Nanobody design against an HMA domain-containing protein from Bacillota

Target, the HMA domain-containing protein (possibly a single domain of it): MQKITLKIDGMACGMCESHINDVIRKTFPVKKVTSSHSKGETVILAEQVPDEQKLRDVIGETGYRVLSFEAGPYEKKGWFGRGRR

Starting nanobody, numbered sequentially along the chain: QVQLVETGGGLVQPGGSLRLSCTASGFYFSIFQMNWVRQAPGKGLEWLSGIDGLDGAAYYADSVKGRFTISRDNAKNTLYLQMNSLQPDDTAVYFCAKPRRVPPHIVTDPGEMAYWGQGTQVTVSS

This is the structural model for those sequences.
């Protein structure tokens, strides 16, 4: 399981959060995606790290801009690791 | 290089049916609202139908609701318009079109469409 953290410019409200989440879910096989307009961040959990350039391109099609991309192993804190068999 | 190519136009009798196709390339088809717009001889552009990329919801102008059905096949990058119960007033050039971006709302104004195909002629005549 991989955790991807994006910093995103232009996310101003809750509707922007849902919109970005929907675009990511439509484009990539992800387990979970959450966005926070107050932090300007999107967090993705996926089996494989999405292609960075494609991720930047599809988010750009919404009018938002990816400022940074960080990916690494997801550290399980309970419910994900225990519920998956 | 966005490309949109319409096919399936032709001559039909009143009451007949046609299915238009639009093949798309050069962009991430599956996230965009895709649209059909027509221009009858001597008339302006009329938005007919759109289908959202994200949730797949379909929208129709009142003039075609119940007779036309929009659909898409994201695996083939293809948009369709099934047209039934065609009448002479449906005679027009039919365009496949998309907006420049992926907004959080539907787009129904032809002026919001940034990319267009060359169009396919539909003629409904006895």
């Amino acid at each position: 399981m991989q955790k991807i953290t994006l910093k995103i410019d232009g996310m101003a409200c809750g509707m922007c959060e849902s919109h970005i989440n929907d675009v990511i879910r439509k484009t990539f096989p992800v387990k979970k995606v959450t966005s926070s307009h107050s932090k300007g961040e999107t967090v993705i959990l996926a089996e494989q790290v999405p292609d960075e350039q494609k991720l930047r391109d599809v988010i750009g099609e919404t009018g938002y801009r990816v400022l940074s991309f960080e990916a690494g192993p997801y550290e399980k804190k309970g419910w994900f690791g225990r519920g998956r068999r | 290089q966005v490309q949109l190519v319409e096919t399936g136009g032709g001559l039909v009798q009143p009451g007949g049916s046609l299915r238009l196709s639009c093949t798309a390339s050069g962009f991430y088809f599956s996230i965009f609202q895709m649209n059909w717009v027509r221009q009858a001889p001597g008339k302006g552009l009329e938005w007919l139908s759109g289908i959202d990329g994200l949730d797949g919801a379909a929208y129709y102008a009142d003039s075609v609701k119940g007779r036309f059905t929009i659909s898409r096949d994201n695996a083939k990058n293809t948009l369709y318009l099934q047209m039934n119960s065609l009448q002479p007033d449906d005679t027009a050039v039919y365009f496949c079109a998309k907006p420049r971006r992926v907004p959080p709302h539907i787009v129904t104004d032809p002026g919001e469409m940034a990319y267009w195909g060359q169009g396919t002629q539909v003629t409904v005549s006895s």

All structures and binding effects here are computed estimates that only experiments could confirm.

1. The first mutant carries L54->N in CDR2 and V102->T in CDR3. The binder's L54 rests against target D22, V23 and K26, while V102 touches target E61 and T62 and makes backbone hydrogen bonds to H19 and E61. The mutant ranks far worse than the start, and no reliable complex is predicted. Losing leucine's nonpolar contact is a plausible cause, though the two effects cannot be separated.

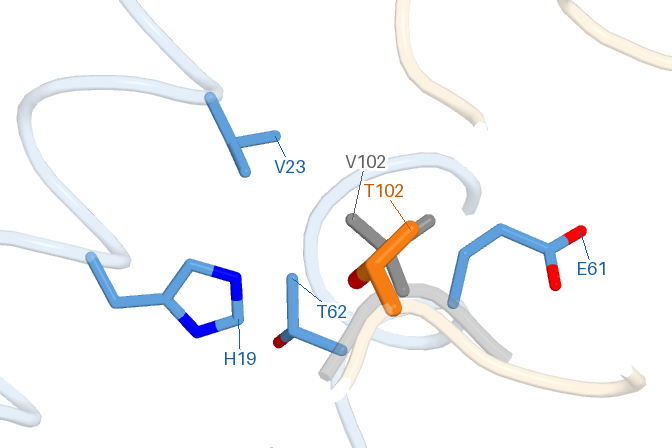
V102->T laid onto the earlier design's pose, with the old side chain gray, the new one orange and target H19, V23, E61 and T62 blue. Throughout, dashed lines are the polar contacts of just the one model drawn; the description keeps to bonds found in a majority of the models.

2. G53->Y and P103->T replace binder residues whose backbones hydrogen-bond to target K26 and H19, respectively. Predicted binding is far weaker than for the start, and the binder's placement is uncertain. Tyrosine may not fit the space or backbone shape that glycine allows.

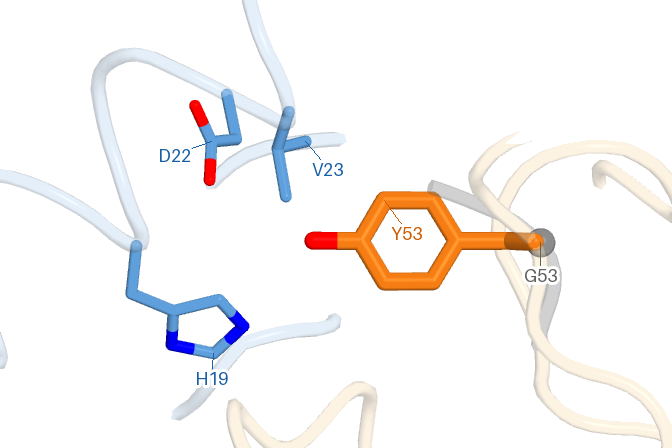
G53->Y with target H19, D22 and V23.

3. Y28->P, R100->P and I106->P put prolines into CDR1 and CDR3. Y28 lies against target K54, D57 and V58 and hydrogen-bonds to D57, R100 grazes target E61, and I106 has no lasting contact. This mutant ranks far below the start and yields no dependable pose. Proline removes a backbone hydrogen-bond donor and restricts the chain, so distorted loops may compound the loss of the tyrosine.

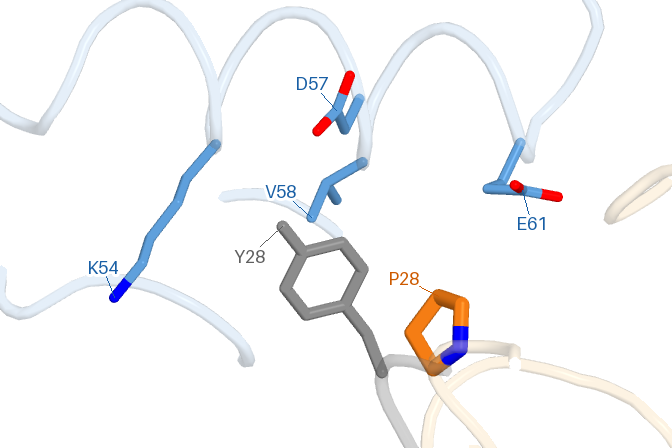
Y28->P with target K54, D57, V58 and E61.

4. F32->D changes a CDR1 ring that touches target E61, and P104->M changes a CDR3 proline that touches target H19. The pair ranks worse than the start, with no contacts that can be trusted. Aspartate might be repelled by the target's glutamate, and methionine might loosen the loop.

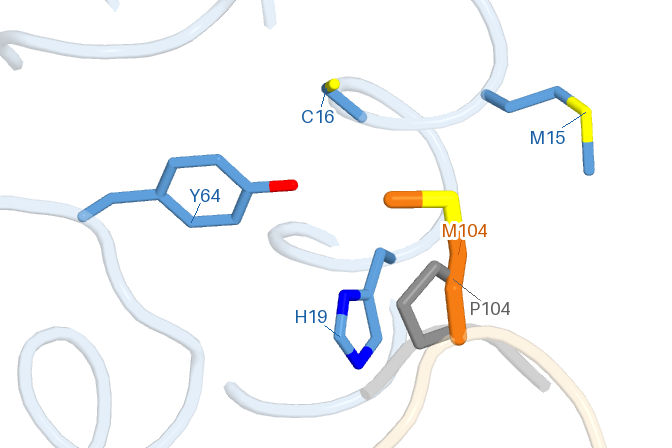
P104->M with target M15, C16, H19 and Y64.

5. V102->Y and P104->N alter two binder residues that meet target H19, the valine also lying against E61 and T62. Together they are predicted to diminish binding greatly relative to the start. No clear binding mode emerges. Tyrosine may be too bulky where the two backbones come close enough to hydrogen-bond.

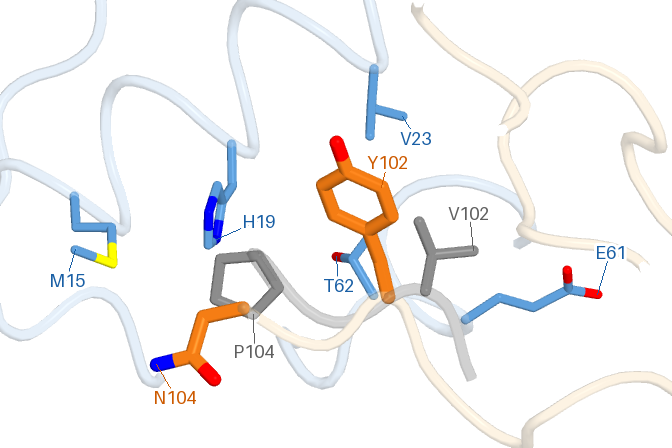
V102->Y and P104->N with target M15, H19, V23, E61 and T62.

6. L54->D replaces the leucine on target D22, V23 and K26, and R101->S shortens the CDR3 arginine beside target loop residue G63. Compared with the start, predicted binding is much weaker. The complex is uncertain, but trading a nonpolar contact for a negative charge next to target D22 is probably unfavorable.

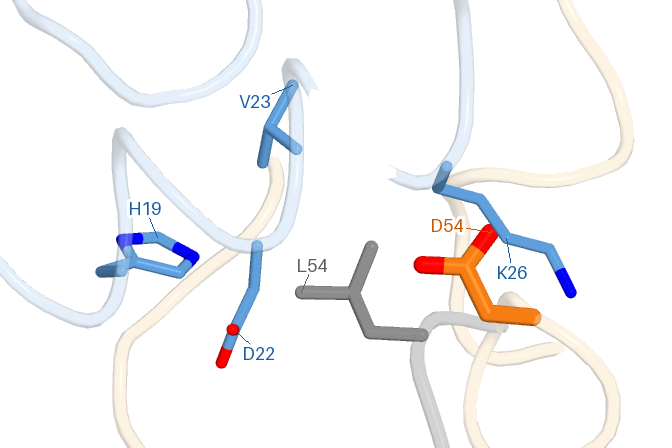
L54->D laid onto the earlier design's pose, with target H19, D22, V23 and K26.

7. Y28->Q and P104->A remove the binder's tyrosine from target K54, D57 and V58 and its proline from target H19. The result ranks far worse than the start and cannot be placed reliably. Glutamine can still hydrogen-bond, so the cost may lie in lost aromatic surface, a more flexible CDR3, or both.

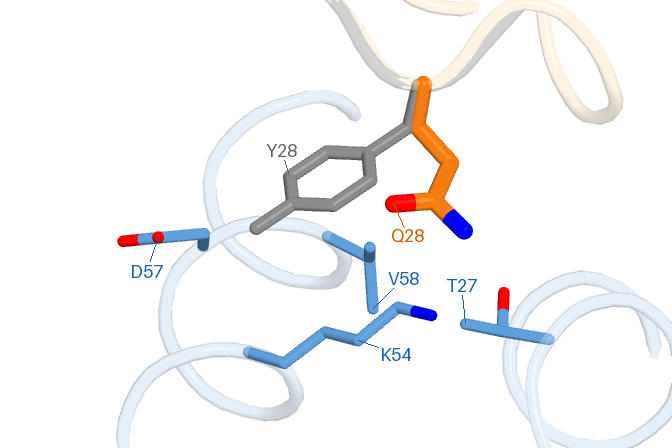
Y28->Q laid onto the earlier design's pose, with target T27, K54, D57 and V58.

8. Y28->P and I106->P return, now with E112->L in CDR3. Of the three original residues, only Y28 steadily touches the target, at K54, D57 and V58. The mutant ranks far worse, leaving the start as the best design so far. With no trustworthy pose, the lost ring and added prolines are suspects only.

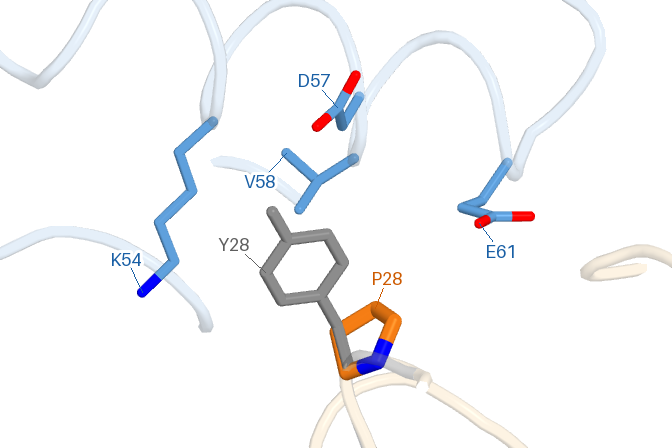
Y28->P laid onto the earlier design's pose, with target K54, D57, V58 and E61.

9. A57->S changes a CDR2 residue with no lasting target contact, and P103->T changes the proline whose backbone bonds to target H19. This mutant ranks better than the start, and both mutations are carried forward. The binder's T103 keeps the bond and S57 gains no steady contact, so the contacts do not explain the gain. Since threonine is acceptable here, G53->Y looks the likelier problem in mutant 2.

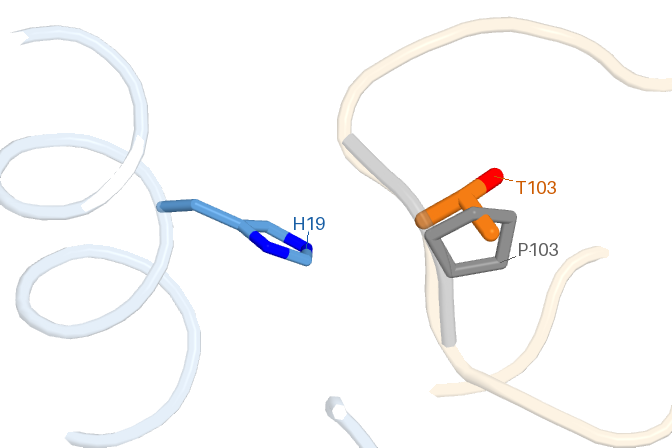
P103->T with target H19.

10. S30->Y and I31->L are neighbors in CDR1. S30 only brushes target K26, while I31 touches target K26, V58 and E61. Predicted binding is stronger than for mutant 9, making this the best design so far. Y30 lies against target K26 and T27 and hydrogen-bonds to T27, and L31 sits on target V23 and V58, although the binder's G53 loses its bond to K26. The ring probably adds useful contact area while leucine bridges valines from two helical stretches, but neither mutation is tested alone.

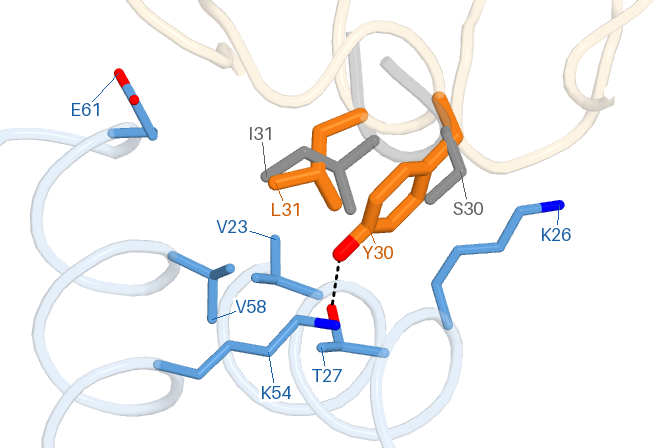
I31->L and S30->Y with target V23, K26, T27, K54, V58 and E61.

11. Y28->M replaces the tyrosine that now touches target D57 and V58 and bonds to D57, while L31->F enlarges the residue on target V23 and V58. Against mutant 10, the pair ranks far worse. No convincing complex forms in the prediction. Phenylalanine may crowd the valines, and methionine offers neither tyrosine's flat ring nor its hydroxyl.

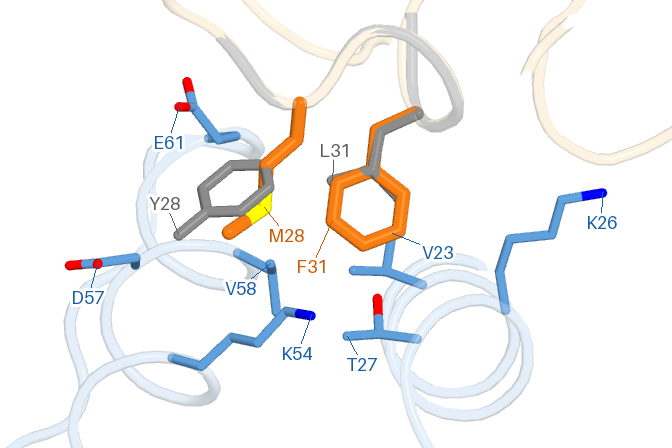
L31->F and Y28->M laid onto the earlier design's pose, with target residues including V23, D57 and V58.

12. R101->N and V102->H change adjacent CDR3 residues. R101 touches target G63, and V102 lies against target H19, E61 and T62, bonding backbone to backbone with E61. The mutations are predicted to diminish binding sharply from the best design so far. The pose is unresolved, but histidine, like tyrosine earlier, may be too large for position 102.

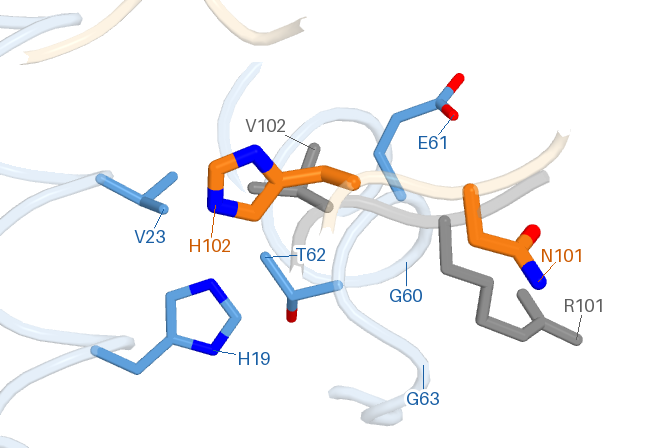
V102->H and R101->N with target H19, V23, G60, E61, T62 and G63.

13. L31->V shortens the binder side chain on target V23 and V58, and R101->K swaps the basic residue beside target G63. The mutant ranks far worse than mutant 10 and has no reliable placement. Both mutations preserve chemical class, which suggests that reach or shape matters at one or both positions.

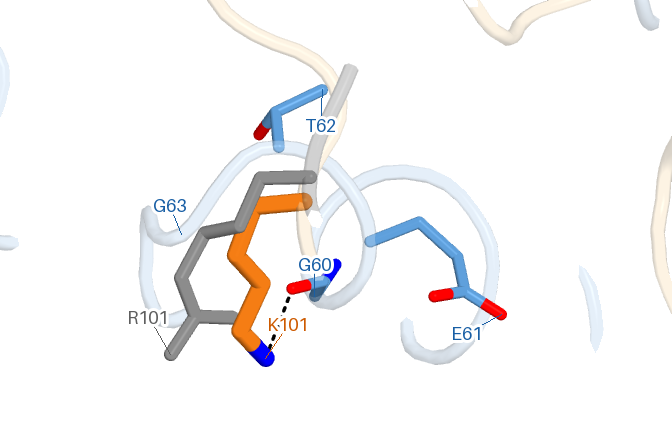
R101->K with target G60, E61, T62 and G63.

14. Y30->G removes the binder side chain on target K26 and T27, while L54->F puts a ring where leucine meets target D22, V23 and K26. Predicted binding is far weaker than for the best design so far, and the new contacts are uncertain. Glycine cannot supply tyrosine's surface or hydroxyl, and phenylalanine may fit the helix poorly.

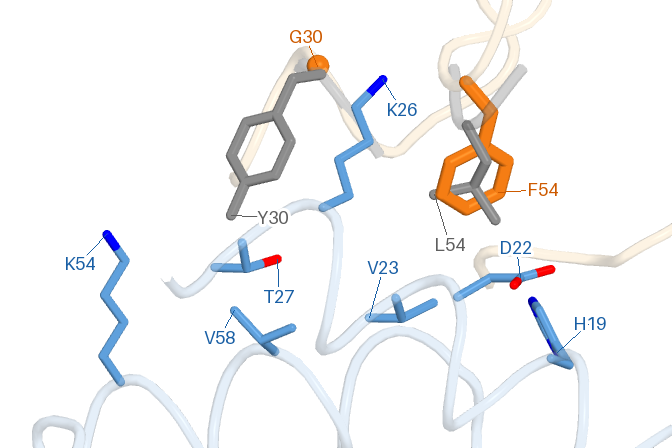
L54->F and Y30->G with target residues including D22, V23, K26 and T27.

15. L54->V trims the leucine on target D22, V23 and K26, and R101->L removes the binder's charge beside target G63. This combination ranks far below mutant 10. V54 makes only a backbone hydrogen bond to target K26, L101 still touches target G63, and the backbone bond to target H19 passes from the binder's T103 to V102. Valine seems too short to reach the helix, though the lost charge may also count.

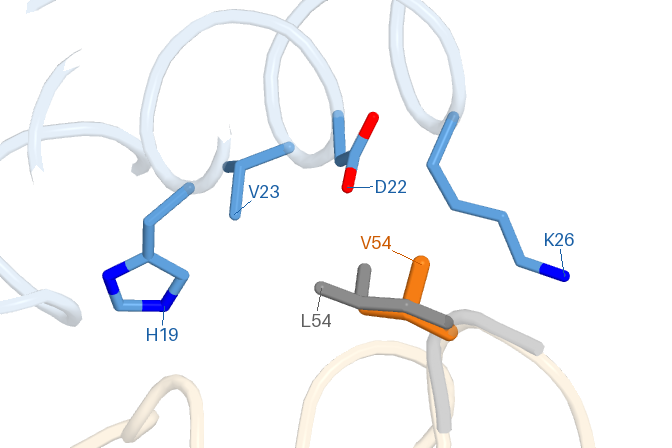
L54->V with target H19, D22, V23 and K26.

16. L31->W is paired with R101->K, changing the binder's contacts with target V23 and V58 and with G63, respectively. The mutant ranks far worse than the best design so far, without a credible pose. Tryptophan may overfill the space by the valines, but lysine is shared with mutant 13 and could contribute to both results.

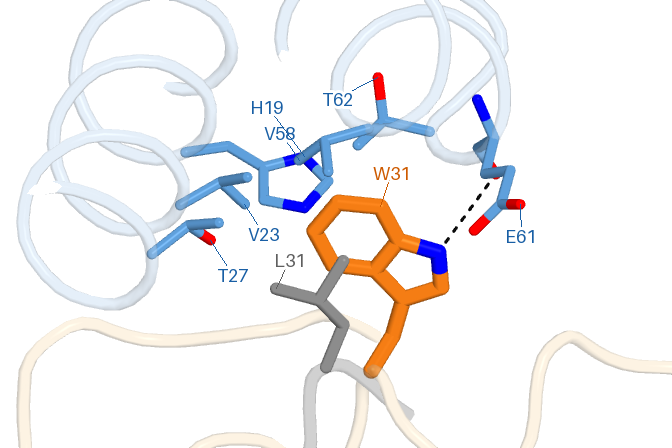
L31->W with target H19, V23, T27, V58, E61 and T62.

17. A58->T, V102->T and G111->S come together. The binder's A58 in CDR2 and G111 in CDR3 have no steady target contact, while V102 touches target H19, E61 and T62 and bonds to the E61 backbone. The set is predicted to boost binding over mutant 10, and all three are carried forward. T102 keeps valine's contacts and adds side-chain and backbone hydrogen bonds to target H19. The binder's L31 also reaches target E61, and its R101 reaches T62. Threonine probably helps by offering histidine a hydroxyl within a valine-like shape, although the other two mutations, still without steady contacts, could act indirectly. This also points toward L54->N as the trouble in mutant 1.

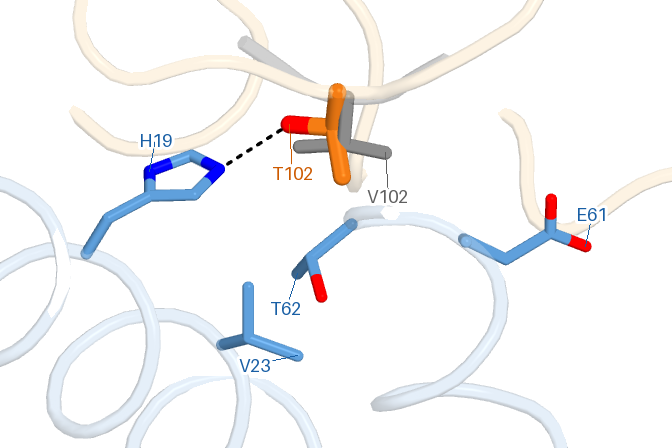
V102->T with target H19, V23, E61 and T62.

18. Y30->L, L54->I and T102->S change one residue in each CDR. Y30 contacts target K26 and T27, L54 contacts target D22, V23 and K26, and T102 contacts target H19, E61 and T62. Predicted binding is weaker than for mutant 17. L30 keeps only target K26, and S102 retains its hydrogen bonds but no longer packs against H19 or E61. I54 preserves leucine's contacts and adds a backbone bond to K26. Elsewhere, binder Y28 gains a backbone bond to target E61 and binder L31 touches K26. The losses at positions 30 and 102 may outweigh these gains.

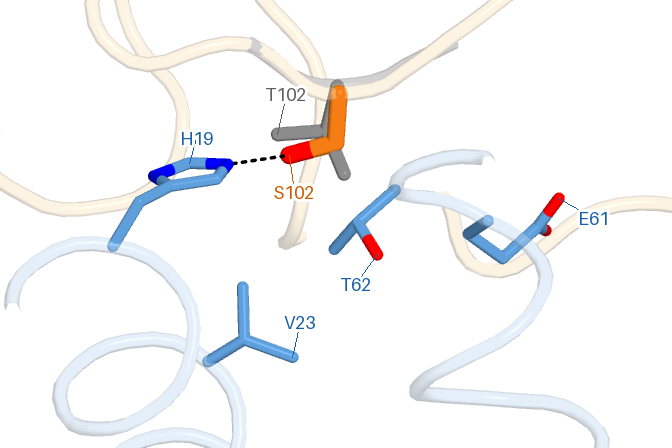
T102->S with target H19, V23, E61 and T62.

19. L54->Q puts an amide where leucine meets target D22, V23 and K26, and R100->Y replaces a binder arginine that skims target E61. The mutant ranks far worse than mutant 17. Q54 makes just a backbone bond to target K26, and Y100 has no lasting contact. The binder's T102 gains a bond to the target's E61 backbone but loses its packing against H19 and T62. As with asparagine and aspartate, a polar side chain at 54 appears a poor substitute for leucine, though R100->Y may share the blame.

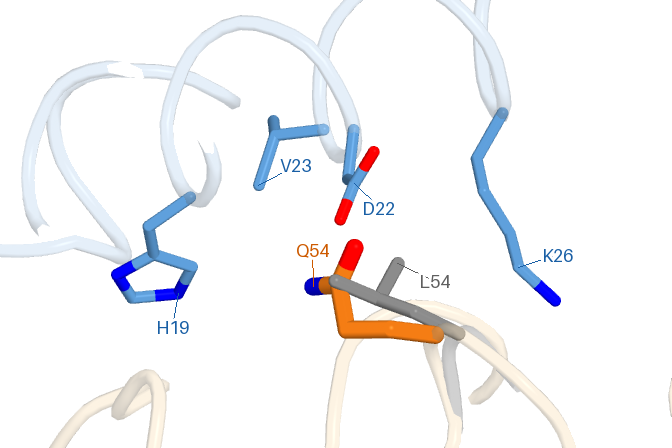
L54->Q with target H19, D22, V23 and K26.

The best design overall is mutant 17, which ranks far better than the start and has a confidently predicted interface. It carries S30->Y, I31->L, A57->S, A58->T, V102->T, P103->T and G111->S.

Final nanobody: QVQLVETGGGLVQPGGSLRLSCTASGFYFYLFQMNWVRQAPGKGLEWLSGIDGLDGSTYYADSVKGRFTISRDNAKNTLYLQMNSLQPDDTAVYFCAKPRRTTPHIVTDPSEMAYWGQGTQVTVSS

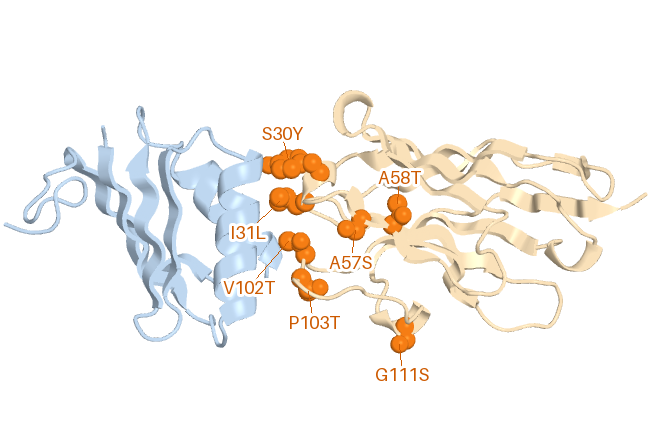
The whole final complex, with the target pale blue, the binder pale orange and side chains that differ from the start as orange spheres.

The predictions favor a binder that covers the target's two helical stretches with closely sized side chains. In CDR1, that means tyrosine at 28 against target D57 and V58, tyrosine at 30 lying on target K26 and bonding to T27, and leucine at 31 spanning target V23, V58 and E61, with the binder's F32 also against E61. In CDR2, position 54 favors an aliphatic side chain long enough to reach target D22, V23 and K26. Leucine does this, and isoleucine keeps the contacts, though in a mutant that ranks worse.

In CDR3, the favored residue at 102 is threonine, which combines packing with hydrogen bonds to target H19 and the E61 backbone. Around it, the binder's R101 meets target T62 and G63, its T103 backbone bonds to H19, and its P104 rests on M15 and H19.

The predictions argue against polar, shorter or aromatic residues at binder position 54, rings at 31, 53 or 102, valine at 31, new prolines in the loops, and replacing Y28, Y30, F32, R101 or P104. Extra backbone hydrogen bonds do not appear to make up for lost side-chain packing. Every mutant combines mutations, so each preference for a single position remains an inference.